# Reading a minibinder's interface with an acyl-CoA thioesterase

The surface covered on this acyl-CoA thioesterase, from the Bacteroidota/Chlorobiota group, consists of an exposed strand edge flanked by helices and loops. An 83-residue minibinder pairs its fourth strand with that edge, while its first helix and middle strands rest on the surrounding surface.

Target sequence: MAETVSHRCSLRVRYADTDQMQFVYNGKYLEYFEVGRTELIRACGMSYAEFEDDGTYLPLIEAHCNYHIPARYDDMLTIVSELREMPRATMRIDYEVIREEPFARIASGYTIHAFLDKHTGRPKRPPRRFLEVMGFLQEK

Starting binder sequence: MLEILLKIFAGEGSVEAEARSQNEGGILEILATLNFVGRRWAMAFVNTDKSMYKKFLPLETDDEDEIEEILQEMLAEARRGMQ

Predicted complex (target, then binder):
């Protein structure tokens, strides 16, 4: 049985995001993924800062992004982020970056994150509090 | 680009990195080694006009020849991951 946690957030493309032709630099899409990921987790009840303060780093160990239709300066983008499975050793989040008006699929992809102990750098399991906040476990 | 990749990897953690890149025919390839939380990591990144792929792996060796072999295999994986 698949459990999906999903969130939508919006941002407007700034000049600083674009090249001389007003197209978004490809590297910025990973930053847009980051915005979507952090807002997904925040909407569930935990910030990235709280997560790291609790002793766990969440490094991005793999990423893939397909560029579909380029975004341009002043486009309003919606970032759809989905956590489709309970994390175990790693966490995978899938993303869609869209422009709603006029509609365009801008970019899509995923990130995979490890859970590392902040002080030792060793792999660890996701904290129980995180799994509870994200809706995979019942609070006790 | 490298600065962005490292910040996304490390978040607020401290990172020291040594990287090299090439950009030929619209294909950008970046290989790096970096230190994060007392461990060395390797990174490979490939970007084209159609997609990007990156991967990080922890290193268990200090042998520079072995590290180079790891980086080349990661680059090959990054190229495949874009397909």
């Amino acid at each position: 049985m698949a459990e999906t946690v999903s969130h939508r957030c919006s941002l407007r493309v700034r000049y600083a995001d674009t090249d001389q032709m007003q197209f978004v630099y490809n590297g910025k899409y990973l930053e847009y993924f980051e915005v979507g990921r952090t807002e997904l987790i925040r909407a569930c009840g935990m910030s990235y800062a709280e997560f790291e303060d609790d002793g766990t780093y969440l490094p991005l160990i793999e990423a893939h992004c397909n560029y579909h239709i380029p975004a341009r300066y002043d486009d309003m983008l919606t970032i759809v982020s989905e956590l489709r499975e309970m994390p175990r050793a790693t966490m995978r989040i899938d993303y869609e970056v869209i422009r709603e008006e006029p509609f365009a699929r801008i970019a899509s992809g995923y990130t995979i994150h490890a859970f590392l102990d902040k002080h030792t750098g060793r792999p660890k399991r996701p904290p129980r509090r995180f799994l509870e906040v994200m809706g995979f476990l019942q609070e006790k | 680009m490298l600065e962005i990749l490292l910040k996304i990897f490390a978040g607020e953690g401290s990172v020291e990195a040594e990287a090299r890149s090439q950009n030929e025919g619209g294909i950008l390839e970046i290989l790096a080694t970096l230190n994060f939380v007392g461990r060395r990591w390797a990174m490979a990144f490939v970007n084209t006009d159609k997609s990007m792929y990156k991967k990080f792996l922890p290193l268990e060796t200090d042998d520079e020849d072995e590290i180079e072999e790891i980086l080349q295999e990661m680059l090959a994986e990054a190229r495949r991951g874009m397909q």

All structures and binding effects described here come from computation, and none is a laboratory measurement. Each design makes substitutions in the current lead, the best binder so far, which at first is the starting sequence.

## The helices and connecting loops

Is I8V expected to enhance or reduce affinity? Neither: it is predicted to bind about as well as the start, which remains the current lead. Binder Ile8, in the first helix, touches target Leu30, Glu31 and Leu60. Valine, one carbon smaller, keeps only Leu60, so the extra reach appears to matter little.

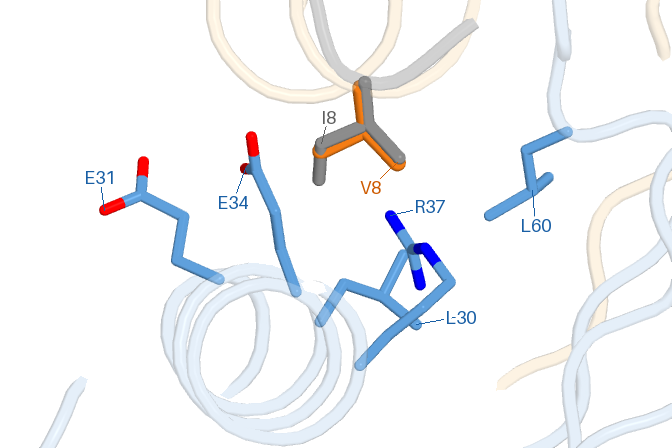
I8V beside target Leu30, Glu31 and Leu60, with the old side chain gray, the new one orange and target residues blue. The close-ups each come from a single predicted structure, whose polar contacts are dashed; only those that persist from model to model count as bonds in the text.

In what direction, if any, would E12G with G81K move binding? Upward, by prediction, and both are carried forward. Binder loop residue Glu12 sits near the like charge of target Glu52, whereas glycine hydrogen-bonds to it through the backbone. In the binder's second helix, Gly81 grazes target His64, and lysine also brushes Glu62 and Tyr110. Better charge matching plausibly helps, though this design cannot apportion the credit.

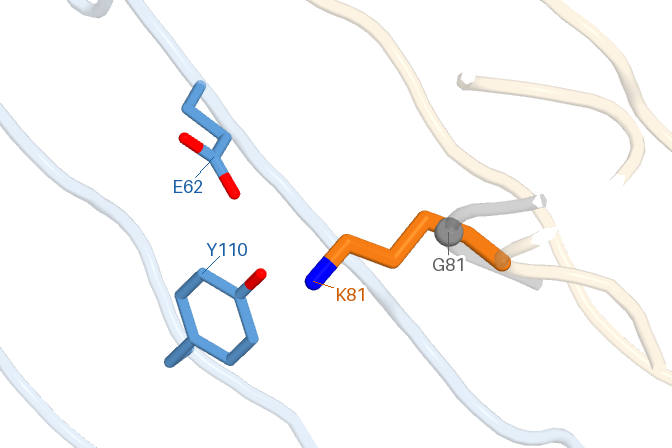
G81K near target Glu62 and Tyr110.

If the D49N and K50L variant were built, would it beat the current lead? Probably not; it is predicted to fall far short. Binder loop residue Asp49 lightly touches target Asn26 and Tyr67, and its neighbor Lys50 shares a backbone hydrogen bond with that tyrosine. The variant cannot be placed reliably on the target, so its contacts offer no explanation.

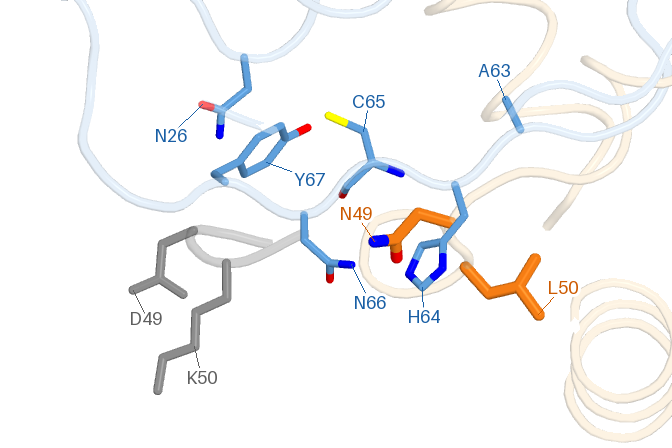
D49N and K50L, laid onto the earlier design's pose, near target Asn26, Asn66 and Tyr67.

Should I8A strengthen or weaken binding? It is expected to do neither, and the current lead stands. Alanine gives up isoleucine's contacts with target Leu30 and Glu31 and only skims Leu60. As with valine, hydrophobic bulk here seems dispensable.

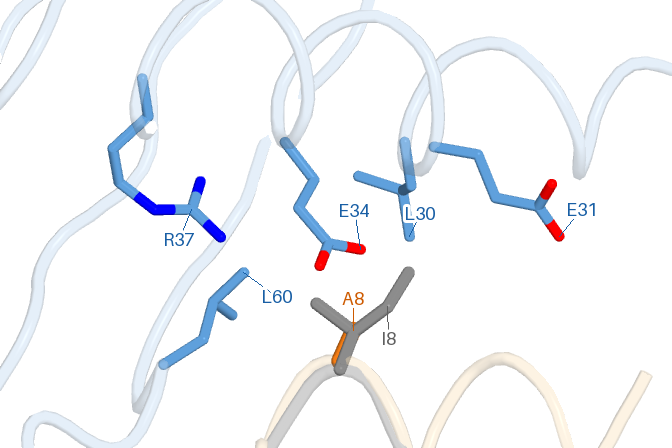
I8A beside target Leu30, Glu31 and Leu60.

## The sheet and its neighboring loops

Which way would F9Y with F36M shift binding? Downward, in the prediction, so neither is kept. Binder Phe9 rests on target Pro59, while Phe36, in the binder's second strand, lies against target Tyr57, Pro59 and Leu116. Neither replacement holds a steady contact, and the first helix loses other packing too. The hydrophobic patch seems less well covered, through either substitution or both.

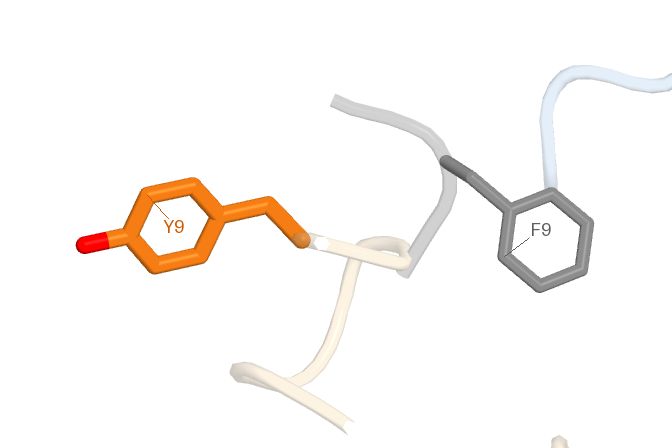
F9Y, with the old binder laid onto the new pose and no target residue close enough to draw.

Would a T48H design outdo the current lead? Probably not; they are modelled as even, and threonine stays. Both residues hydrogen-bond to target Asn26 through the loop's backbone, which may be why the side chain makes little difference.

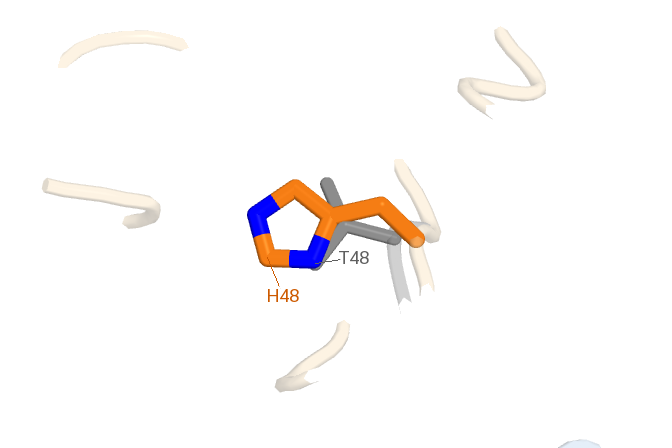
T48H, with no target residue near enough to be shown.

Is S51E likely to raise or lower affinity? It is expected to lower it, and is dropped. Binder Ser51, in the fourth strand, leans on target Asn66. Glutamate keeps that contact and adds a hydrogen bond to target His64, while binder Lys81 gains a salt bridge to target Glu62. However, contacts with target Glu31, Glu52 and Leu116 disappear elsewhere, and those losses may outweigh the gains.

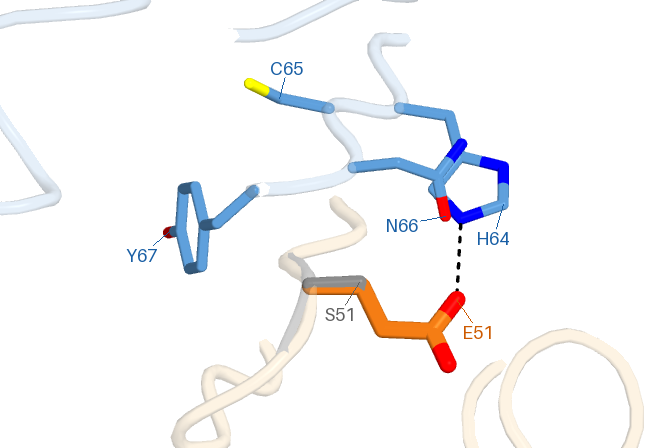
S51E alongside target His64 and Asn66.

Where would G13M with Y53N take binding? Sharply downward, by prediction, leaving the current lead in place. Binder Gly13 only grazes target Tyr57, but binder Tyr53 lies across target Glu62 and His64 and hydrogen-bonds to the glutamate. Losing that ring is a plausible cause, although the variant has no dependable modelled position and neither substitution is tested alone.

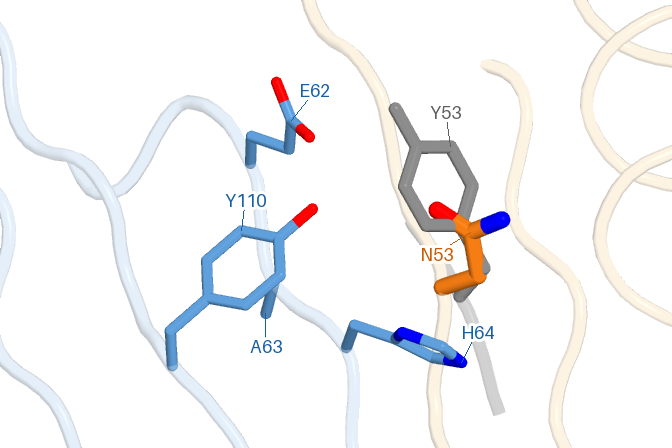
Y53N, laid onto the earlier design's pose, near target Glu62, His64 and Tyr110.

Assuming G13W with F36I were built, would it bind better than the current lead? Probably not; it is computed to fall short. Tryptophan turns glycine's glancing contact into packing on target Tyr57, Lys118 and Gly121, with a hydrogen bond to the Lys118 backbone. Yet binder Ile36 keeps none of phenylalanine's steady contacts, and the first helix loses some packing. The added loop contacts apparently cannot compensate.

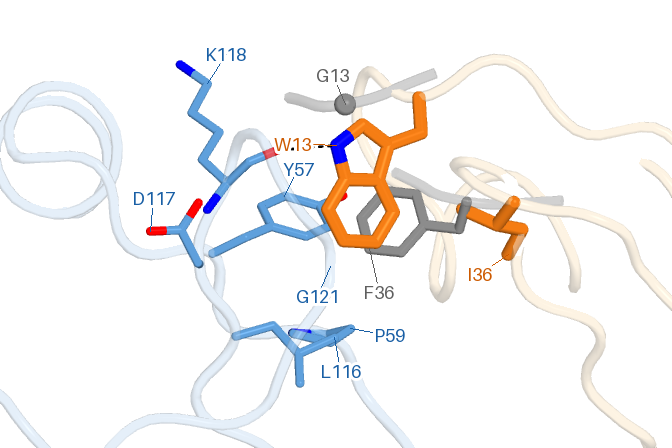
G13W and F36I among target Tyr57, Pro59, Leu116 and Lys118.

Is F36H alone expected to enhance or reduce affinity? It is expected to reduce it, so phenylalanine stays. The smaller, more polar histidine ring only brushes target Tyr57 and leaves Pro59 and Leu116. This patch seems to prefer a large nonpolar ring, which also fits the methionine and isoleucine designs.

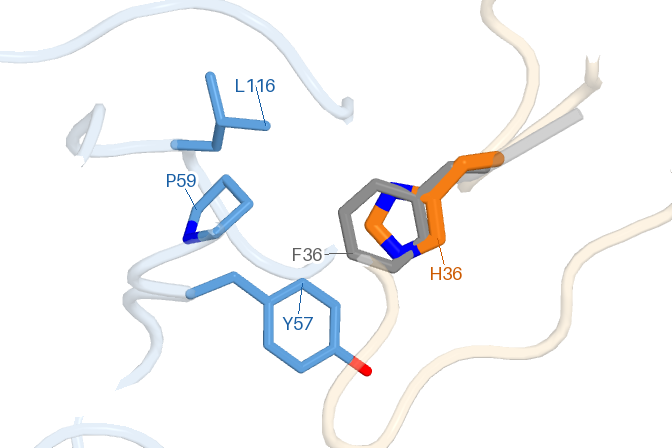
F36H facing target Tyr57, Pro59 and Leu116.

How, if at all, would D49V move binding? Far downward, in the prediction, and it is discarded. The variant has no reliable placement, and aspartate's faint contacts with target Asn26 and Tyr67 do not explain so large a loss. Aspartate often stabilizes tight turns, so it may shape this binder loop, a role that even asparagine might not fill in the earlier pair.

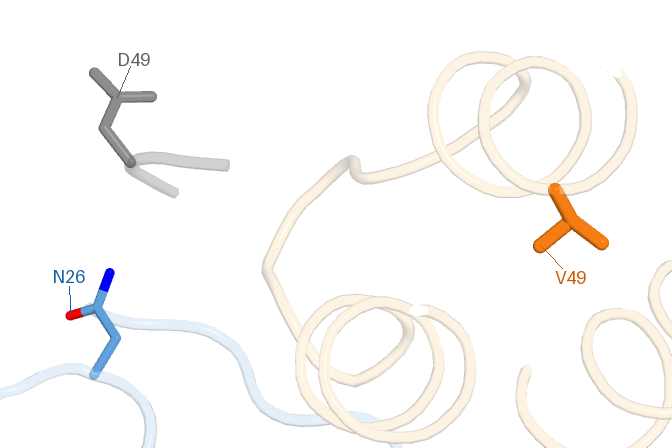
D49V, laid onto the earlier design's pose, near target Asn26.

Would G11K with W41F surpass the current lead? Probably not; its predicted binding is weaker. Binder Gly11 scarcely meets target Glu52, whereas lysine forms a salt bridge with target Glu34. In the binder's third strand, Trp41 covers target Ile61 and Leu116, but phenylalanine only skims the leucine. Binder Gly12 also loses its hydrogen bond. The smaller ring may be costly, though the lysine could contribute too.

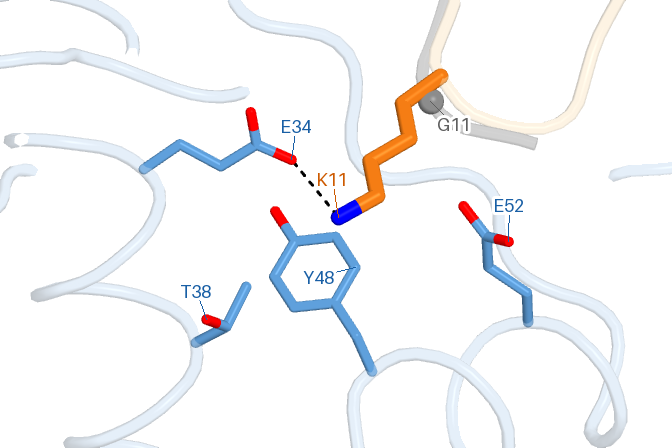
G11K near target Glu34 and Glu52.

## The pairing strand and the helices beside it

Should K81N help or hurt affinity? It is expected to hurt, so lysine remains. Asparagine gains a backbone hydrogen bond to target His64, where lysine only brushes target Glu62, His64 and Tyr110. Direct contacts do not account for the drop, but losing a positive charge near that glutamate might.

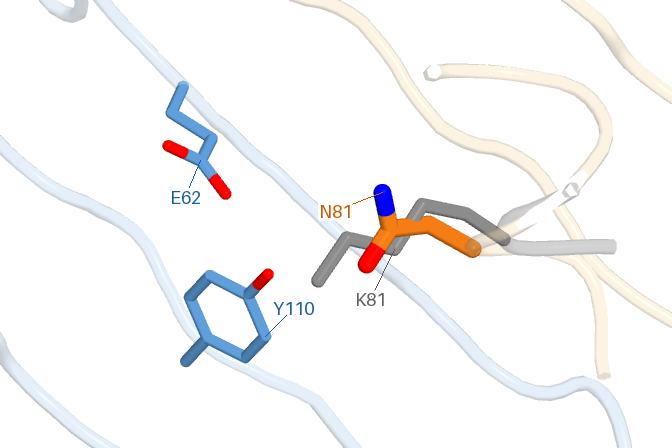
K81N near target Glu62 and Tyr110.

In what direction would K54V move binding? Upward, by prediction, making this design the current lead. Binder Lys54 touches target Leu30, Leu60 and Ala63. Valine keeps only the packing and backbone hydrogen bond with Ala63, while binder Phe56 picks up target Leu60. Valine favors strands and avoids placing a charge among nonpolar residues, either of which could explain the gain.

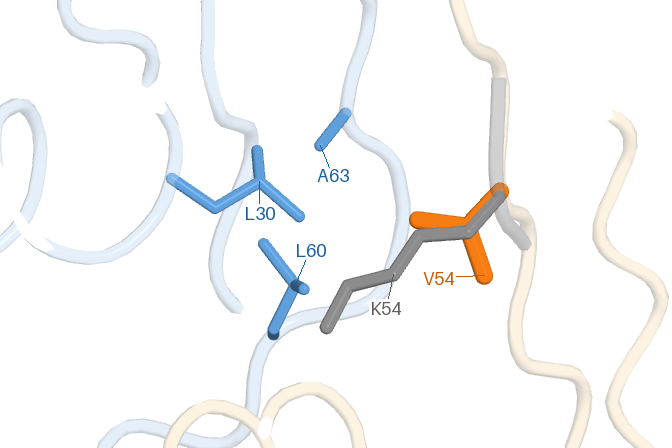
K54V beside target Leu30, Leu60 and Ala63.

If I8A and F56Y were combined, would the design beat the current lead? Probably not; they are predicted to be even, and neither substitution is kept. Binder Ala8 loses target Leu30 but still touches Leu60, forming a backbone hydrogen bond with it as binder Phe9 loses one. Binder Tyr56 preserves phenylalanine's packing on target Leu60 and Ile61 and its backbone pairing, so the changes appear to balance.

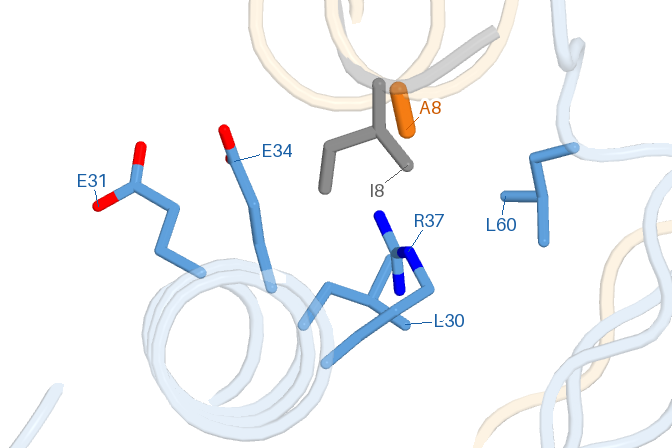
I8A near target Leu30, Glu31 and Leu60.

Is L5V expected to enhance or reduce affinity? It is expected to do neither, so leucine stays. Both side chains, in the binder's first helix, barely reach target Leu30, suggesting there is little to lose by shortening this one.

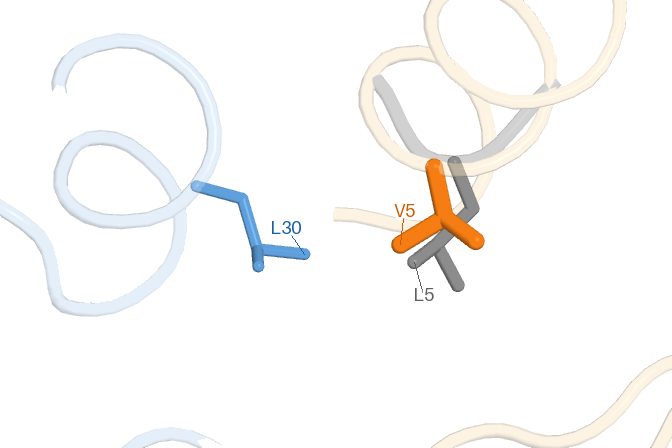
L5V beside target Leu30.

## What this surface wants from a binder

The best design overall carries E12G, K54V and G81K. It is predicted to bind far better than the start, with a confidently modelled interface.

Final binder sequence: MLEILLKIFAGGGSVEAEARSQNEGGILEILATLNFVGRRWAMAFVNTDKSMYVKFLPLETDDEDEIEEILQEMLAEARRKMQ

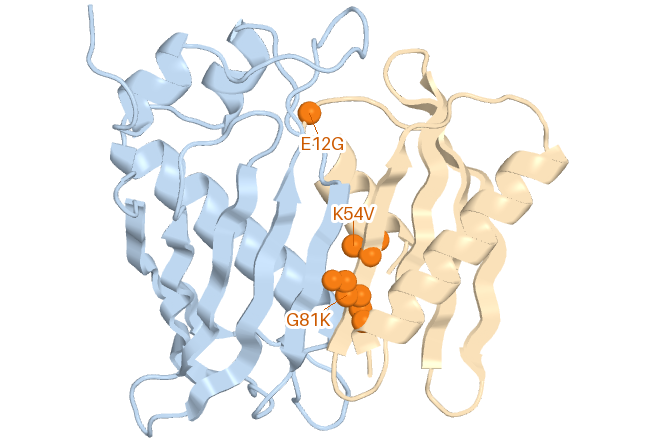
The whole final complex, with the target pale blue, the binder pale orange and side chains that differ from the start as orange spheres.

The predictions favor a binder whose positions 50, 52, 54 and 56 pair backbones with target Tyr67, Cys65, Ala63 and Ile61, with valine preferred over lysine at 54. Beside that strand, they favor binder Phe36 against target Tyr57 and Leu116. The binder's aromatic Phe9, Trp41 and Tyr53 also look worth keeping, although that evidence comes only from paired substitutions.

Near the target's glutamates, the favored binder has lysine at 81 and, less certainly, glycine instead of an acid at 12. Positions 5 and 8 tolerate smaller nonpolar side chains, and 48 accepts histidine. The predictions argue against replacing binder Asp49, however slight its contacts, against glutamate at 51, and against giving up aromatic packing in exchange for new contacts from the loops.